Mutating a nanobody against a Paenibacillus VbhA family antitoxin

The binder covers a mostly helical surface of the target, an antitoxin VbhA family protein from Paenibacillus, where nonpolar side chains lie among polar and acidic ones. All structures and binding effects described here are predicted by computation, not measured.

Target: MMGNHFEEMEKKRLEQNRKKQQDKETDAVRAVNNAKASLEIDGMKVSEETEAIMLKYAKGELTEQQVLELIKPKPGKTD

Starting nanobody: DVQLQASGGGSVQAGGSLRLSCVASQNVSSFILVGWYRQVPGSQRERVALILFGITKYAGSVEGRFTISRDNAKNSIYLQMNNLKPEDSAVYYCRAIGLGSYWGQGTQVTVSS

Computed backbone of the complex, before any changes:
Amino acid sequence: MMGNHFEEMEKKRLEQNRKKQQDKETDAVRAVNNAKASLEIDGMKVSEETEAIMLKYAKGELTEQQVLELIKPKPGKTD
Amino acid sequence: DVQLQASGGGSVQAGGSLRLSCVASQNVSSFILVGWYRQVPGSQRERVALILFGITKYAGSVEGRFTISRDNAKNSIYLQMNNLKPEDSAVYYCRAIGLGSYWGQGTQVTVSS
């Protein structure tokens, strides 16, 4: 039975996928920190809520459209 | 390494228009923040316009006259400058921020009265 060989190959695939996800998160944090620093030097405040949204966007968890909906002021309601 | 190539500057009379372009050379999968800055000799570089996600912000002195835009498919950032004034004369630099912070080499804009 080649079960141990297939198990070792699957473990290796999972570890490679895990490393790719960690690298993606590290890159996202770096990008958000760079952007936040630039905005703060320009005198713009970045709230914790805005920073979290930036991070989700940089990780690919939100689209640009979804970010815009989260940070827009609430429009006038049609009740 | 990312290289930014700025172009489109030139000489124009007051009231005229120019469009600046900035092309990223490679390896730009995402910019979180992009912008245009300008500098007059002897002064600090000032922010003219930026895009954060899809939100644009402008310096008060250019609001209503300048429009920043981004074309992610072409890795390009643009600045449309209308109703130009002599005080807009400067070297204009594009900036892109993602995994690193990058600047273009600049393009000269000269507005004659």

Residues are numbered sequentially along each chain, not by an antibody scheme. Each step mutates the template, meaning the best binder so far, and is compared with it.

1. Problem: Binder I32, in CDR1, packs against target A31, V32 and A35. A colleague expects I32M to bind more poorly than the template. Do the predictions agree? Solution: No, predicted binding is comparable, and the template stays. Methionine keeps target V32 and A35, gives up A31 and reaches M54, Y57 and A58, apparently an even exchange of nonpolar contacts.

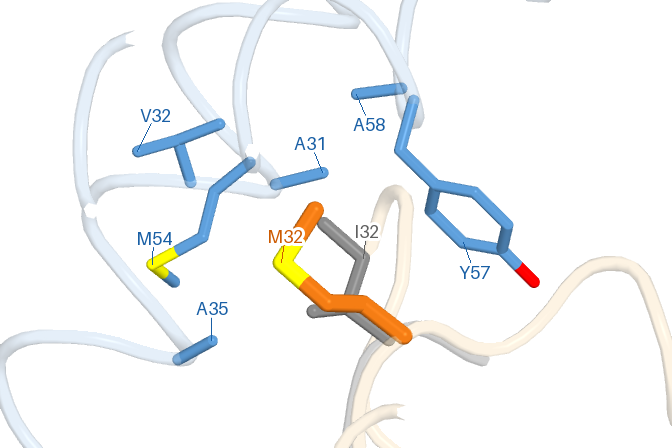
I32M beside target A31, V32, A35, M54, Y57 and A58, with the old side chain gray, the new one orange and target residues blue. Here and below, any dashes link polar atoms that lie close in one sampled model; only those that persist from model to model count as bonds in the text.

2. Problem: The backbone of binder G98, in CDR3, hydrogen-bonds to target N34. Assess whether G98T is likely to gain or lose affinity. Solution: It is predicted to lose affinity and is dropped. No reliable pose emerges, but the loop may need glycine's compactness or backbone freedom.

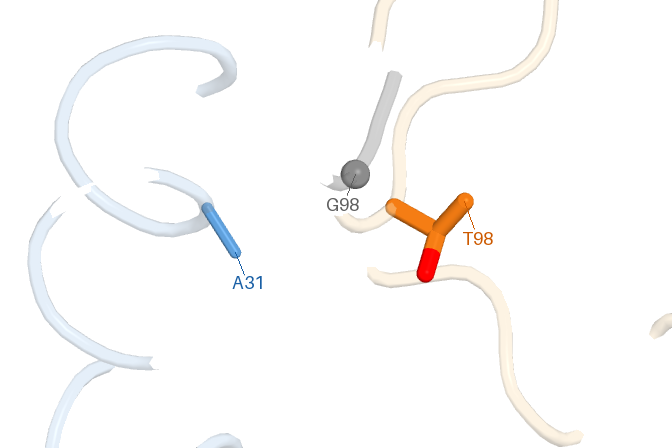
G98T beside target A31.

3. Problem: Binder L99, in CDR3, rests against target D27 and bonds to N34 through its backbone. In which direction does L99E push binding? Solution: Predicted binding stays put, so leucine remains. The backbone bond survives, and binder I55 gains contact with target L68. Glutamate brings a like charge near D27, yet any repulsion seems small or offset.

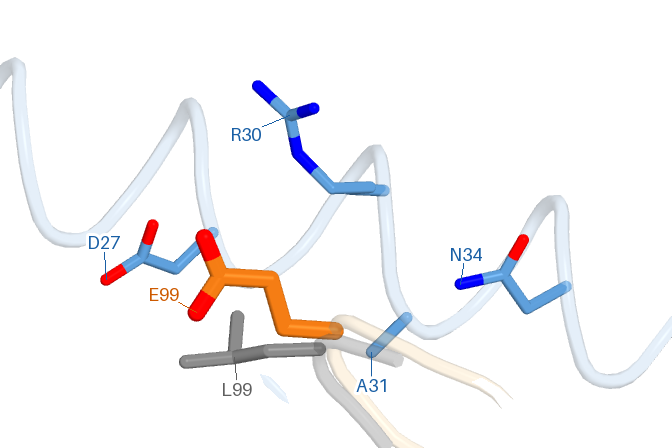
L99E with target D27, R30, A31 and N34.

4. Problem: Binder F53, in CDR2, packs against target M54, Y57 and V67. Were the binder to carry F53Y, how would it fare? Solution: It is predicted to do better and becomes the template. Tyrosine touches the same residues and adds a polar hydroxyl, but the contacts do not explain the gain.

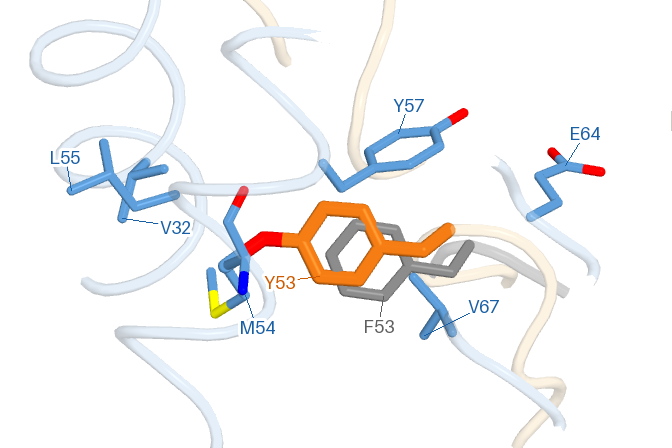
F53Y with target M54, Y57, E64 and V67.

5. Problem: Binder I32 now touches target Y57 as well as A31, V32 and A35. Weaker or stronger: the binder with I32V? Solution: Weaker, by prediction, so isoleucine stays. The pose is uncertain. Valine, a carbon shorter, may fall short of a patch that isoleucine and methionine both reach.

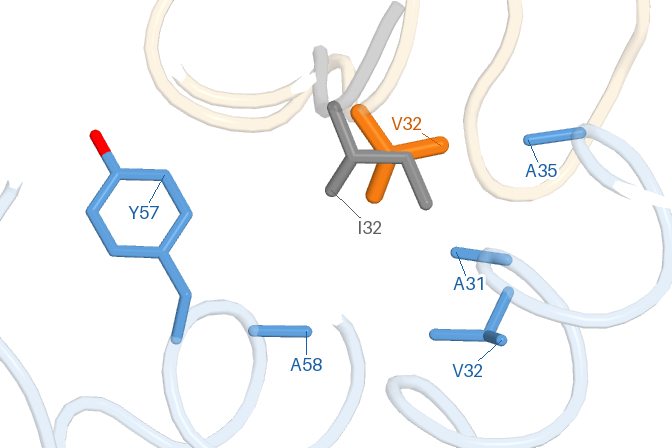
I32V with target A31, V32, A35 and Y57.

6. Problem: Binder L99 lies against target D27, with backbone hydrogen bonds to R30 and N34. Is a colleague justified in expecting poorer binding from L99F? Solution: Yes, predicted binding is far weaker, and the mutation is discarded. The complex cannot be modelled with confidence. A rigid ring may crowd a spot that accepts the more flexible leucine and glutamate.

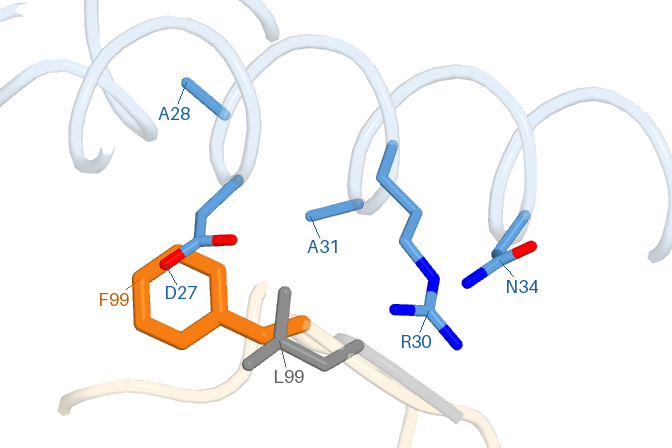
L99F with target D27, R30, A31 and N34.

7. Problem: Binder G100, in CDR3, only grazes target N34. Is G100L likely to gain or lose affinity? Solution: A loss is predicted, and glycine stays. No dependable pose is available to explain it, though a branched, greasy side chain may be ill suited to this polar edge.

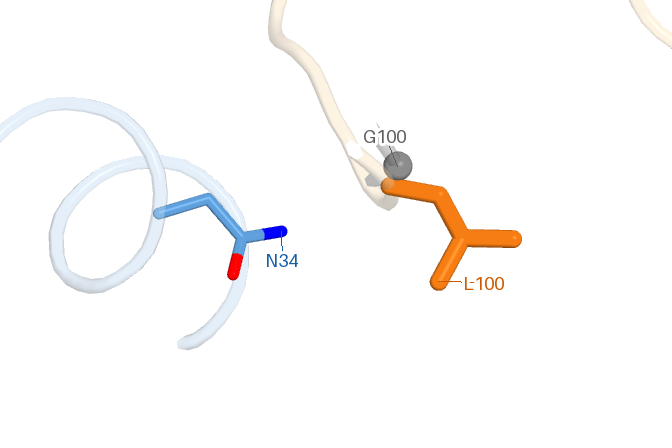
G100L near target N34.

8. Problem: Binder L99 still contacts target D27 and bonds through its backbone to R30 and N34. Which way does L99A move binding? Solution: Upward in the prediction, giving a new template, F53Y/L99A. Alanine keeps the D27 contact and the N34 bond, though not the R30 bond. Hydrogen bonds also form from binder Y37 to target S38 and from the binder G54 backbone to target E64. Less bulk may let the nanobody settle more closely.

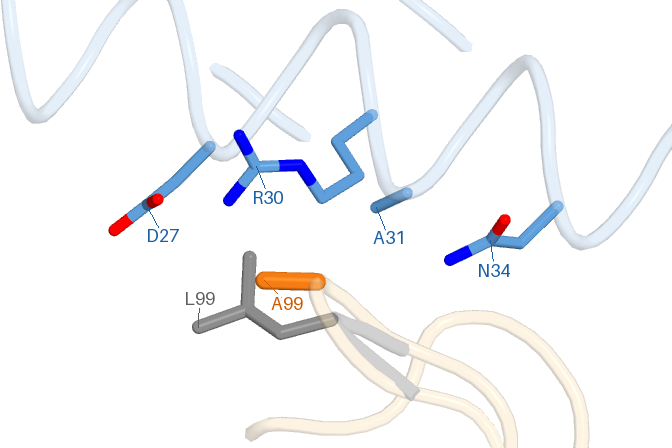
L99A with target D27, R30, A31 and N34.

9. Problem: Binder I32 now nestles among target A31, V32, A35, M54 and Y57. How would a binder carrying I32F fare against the template? Solution: Far worse, the prediction says, and it is set aside. No trustworthy pose results. Together with methionine and valine, this suggests a pocket that suits a medium-sized chain but cannot hold a ring.

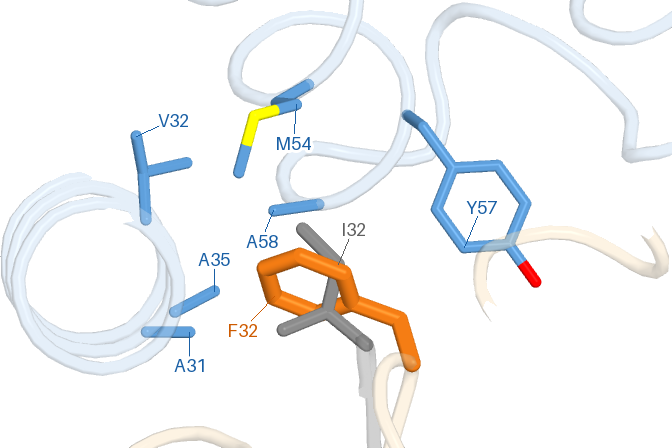
I32F with target A31, V32, A35, M54 and Y57.

10. Problem: Binder I97, in CDR3, packs against target N34 and A35. Weaker or stronger: the binder with I97S? Solution: Much weaker in the model, so isoleucine is kept. The pose is unresolved, but small, polar serine probably cannot replace a nonpolar cover over this helix.

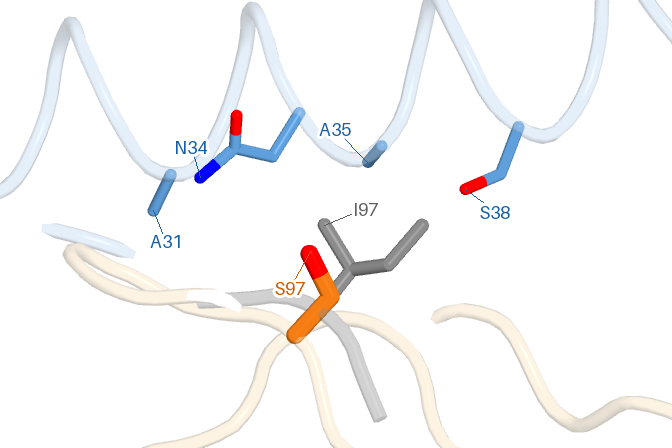
I97S with target A31, N34, A35 and S38.

11. Problem: Binder Y53 sits against target M54, Y57 and V67. A colleague thinks Y53A binds more poorly. What is your opinion? Solution: It is predicted to bind more strongly, and the template becomes F53A/L99A relative to the start. Alanine keeps target Y57 and V67 but leaves M54. Binder L52 gains target L39 and binder I55 gains V67, while the hydrogen bonds gained in step 8 disappear. Removing the ring may let CDR2 repack, though this leaves tyrosine's advantage over phenylalanine unexplained.

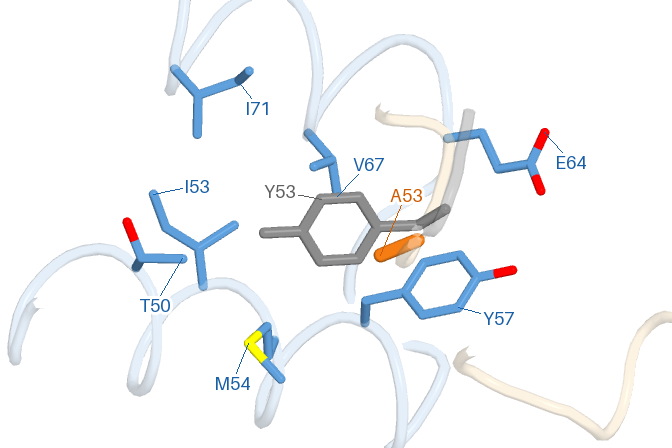
Y53A with target M54, Y57, E64 and V67.

12. Problem: Binder G100 makes only glancing contact with target N34. Assess the likely effect of G100R on affinity. Solution: Predicted affinity holds, and the template is unchanged. Arginine also just brushes N34. Its charged tip may be comfortable in solvent, which could explain why it is tolerated where leucine is not.

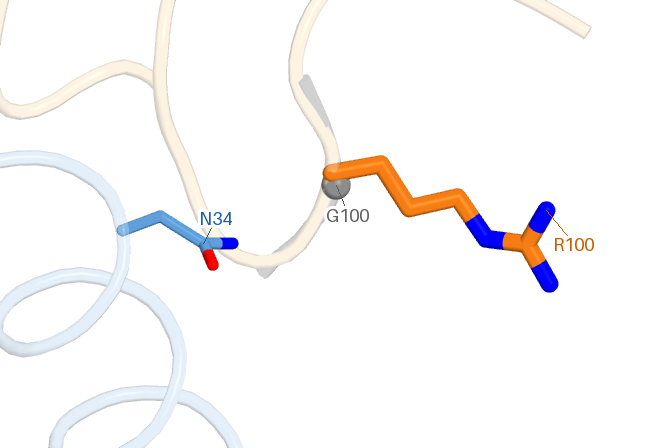
G100R near target N34.

13. Problem: Binder G54, in CDR2, lightly touches target E64 and L68. In which direction does G54I push binding? Solution: Downward, as computed, so glycine remains. Isoleucine packs against target E64, V67 and L68, but binder A53 and I55 lose V67, and binder I32 loses Y57. The added side chain seems to wedge its neighbours away from the target.

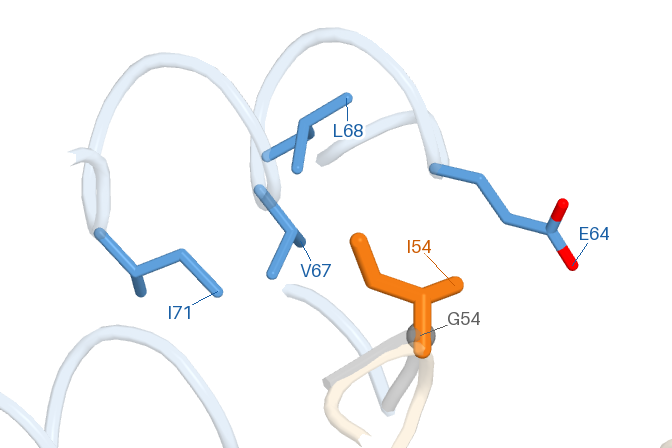
G54I with target E64, V67, L68 and I71.

14. Problem: Binder G98 holds its backbone hydrogen bond to target N34. Were the binder to carry G98S, how would it compare? Solution: It is predicted to do worse and is not kept. Serine merely skims target R30, A31 and N34, and the bond is gone, although binder I32 gains target V32. As with threonine, a side chain here probably disturbs the loop's fit.

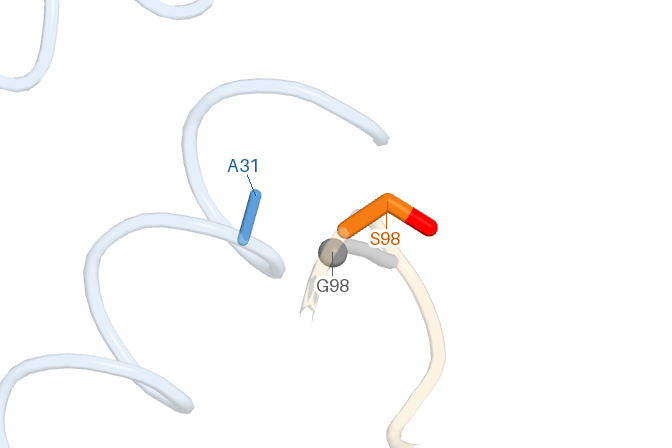
G98S beside target A31.

15. Problem: Binder K57, in CDR2, leans on M44 in a target loop. Weaker or stronger: the binder with K57R? Solution: Neither, by prediction, and lysine stays. Arginine keeps the M44 contact, while binder L52 loses target L39. Both long, basic side chains can presumably lay their carbon stems against methionine.

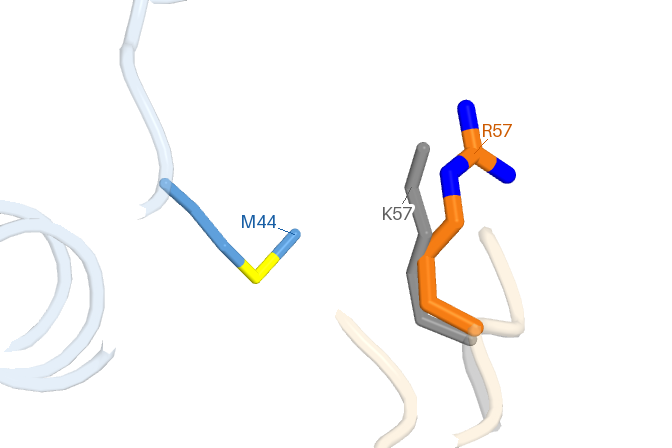
K57R beside target M44.

16. Problem: Binder G54 lies just within reach of target E64 and L68. A colleague suspects that G54E weakens binding. Is that so? Solution: Yes, predicted binding falls sharply, and the template stands. The pose is too uncertain to read. Glutamate may add repulsion from target E64 to the crowding suggested by isoleucine.

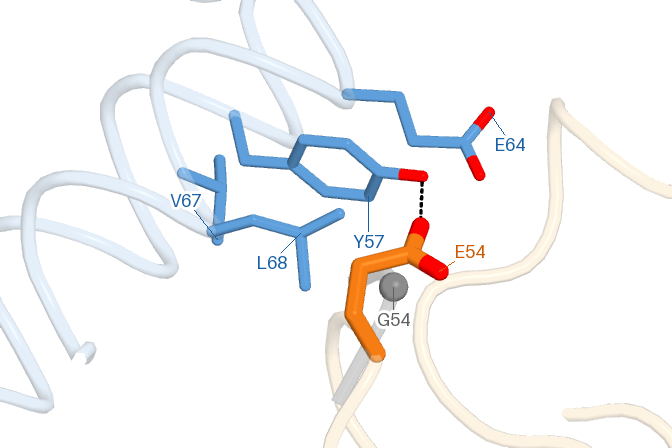
G54E with target Y57, E64, V67 and L68.

17. Problem: In the F53A/L99A template, binder I97 still covers target N34 and A35. Does I97S gain or lose affinity in this setting? Solution: A large loss is predicted again, and isoleucine stays. Serine scarcely reaches N34. Binder L33 also loses target L39, and binder Y37 loses its hydrogen bond to target D42, suggesting that I97 steadies the surrounding interface.

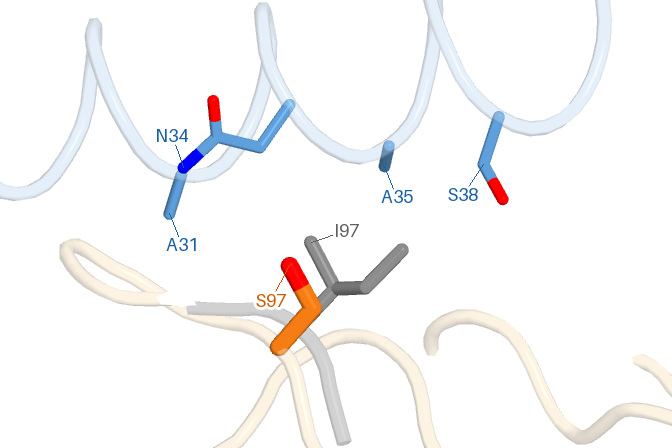
I97S with target A31, N34, A35 and S38.

18. Problem: Binder G54 has only marginal contact with target E64 and L68. Which way does G54T move binding? Solution: Steeply downward in the prediction, so it is not adopted. Threonine packs against both residues, but binder A53 and I55 lose target V67, and the salt bridge from binder R70 to target E64 breaks. Even a modest side chain appears to displace more useful contacts.

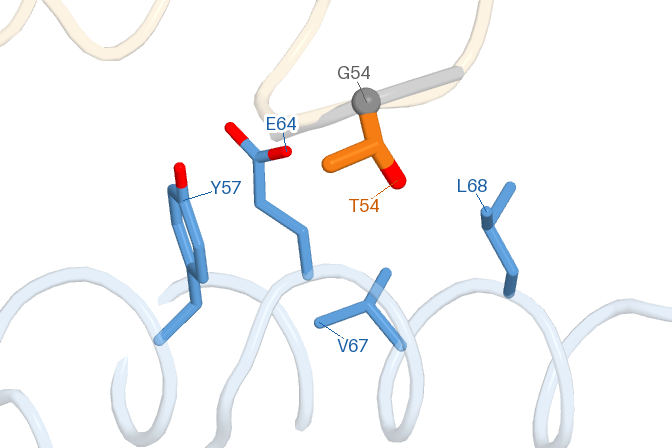
G54T with target Y57, E64, V67 and L68.

The best design overall is F53A/L99A. It is predicted to bind far better than the starting nanobody, with moderate confidence in the modelled interface.

Final nanobody: DVQLQASGGGSVQAGGSLRLSCVASQNVSSFILVGWYRQVPGSQRERVALILAGITKYAGSVEGRFTISRDNAKNSIYLQMNNLKPEDSAVYYCRAIGAGSYWGQGTQVTVSS

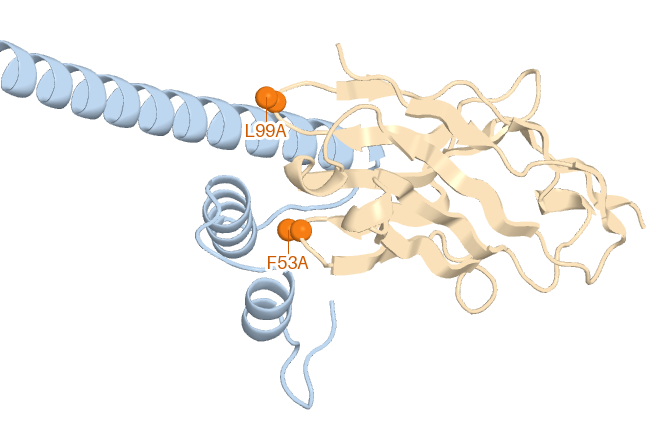
The whole final complex, with the target pale blue, the binder pale orange and the side chains that differ from the start as orange spheres.

The predictions favor medium-sized nonpolar side chains against this target's helices: isoleucine or methionine at binder 32, facing target A31, M54 and Y57, and isoleucine at binder 97, over target N34 and A35. Alanine does best among the residues tried at binder 53, beside target Y57 and V67, and at binder 99, beside target D27. Glycine is preferred at binder 54, near target E64, and at binder 98, whose backbone bonds to target N34. Lysine or arginine serves at binder 57, against target M44.

Other modelled contacts go untested by mutation. Binder L33, L52 and I55 cover target L39, M54, V67 and I71 between them. Binder Y37 and R47 engage target D42, binder R95 bonds to target S38, and binder R70 pairs with target E64.

On the binder, the predictions argue against phenylalanine at 32 or 99, valine at 32, serine at 97, leucine at 100, and every side chain tried at 54 or 98.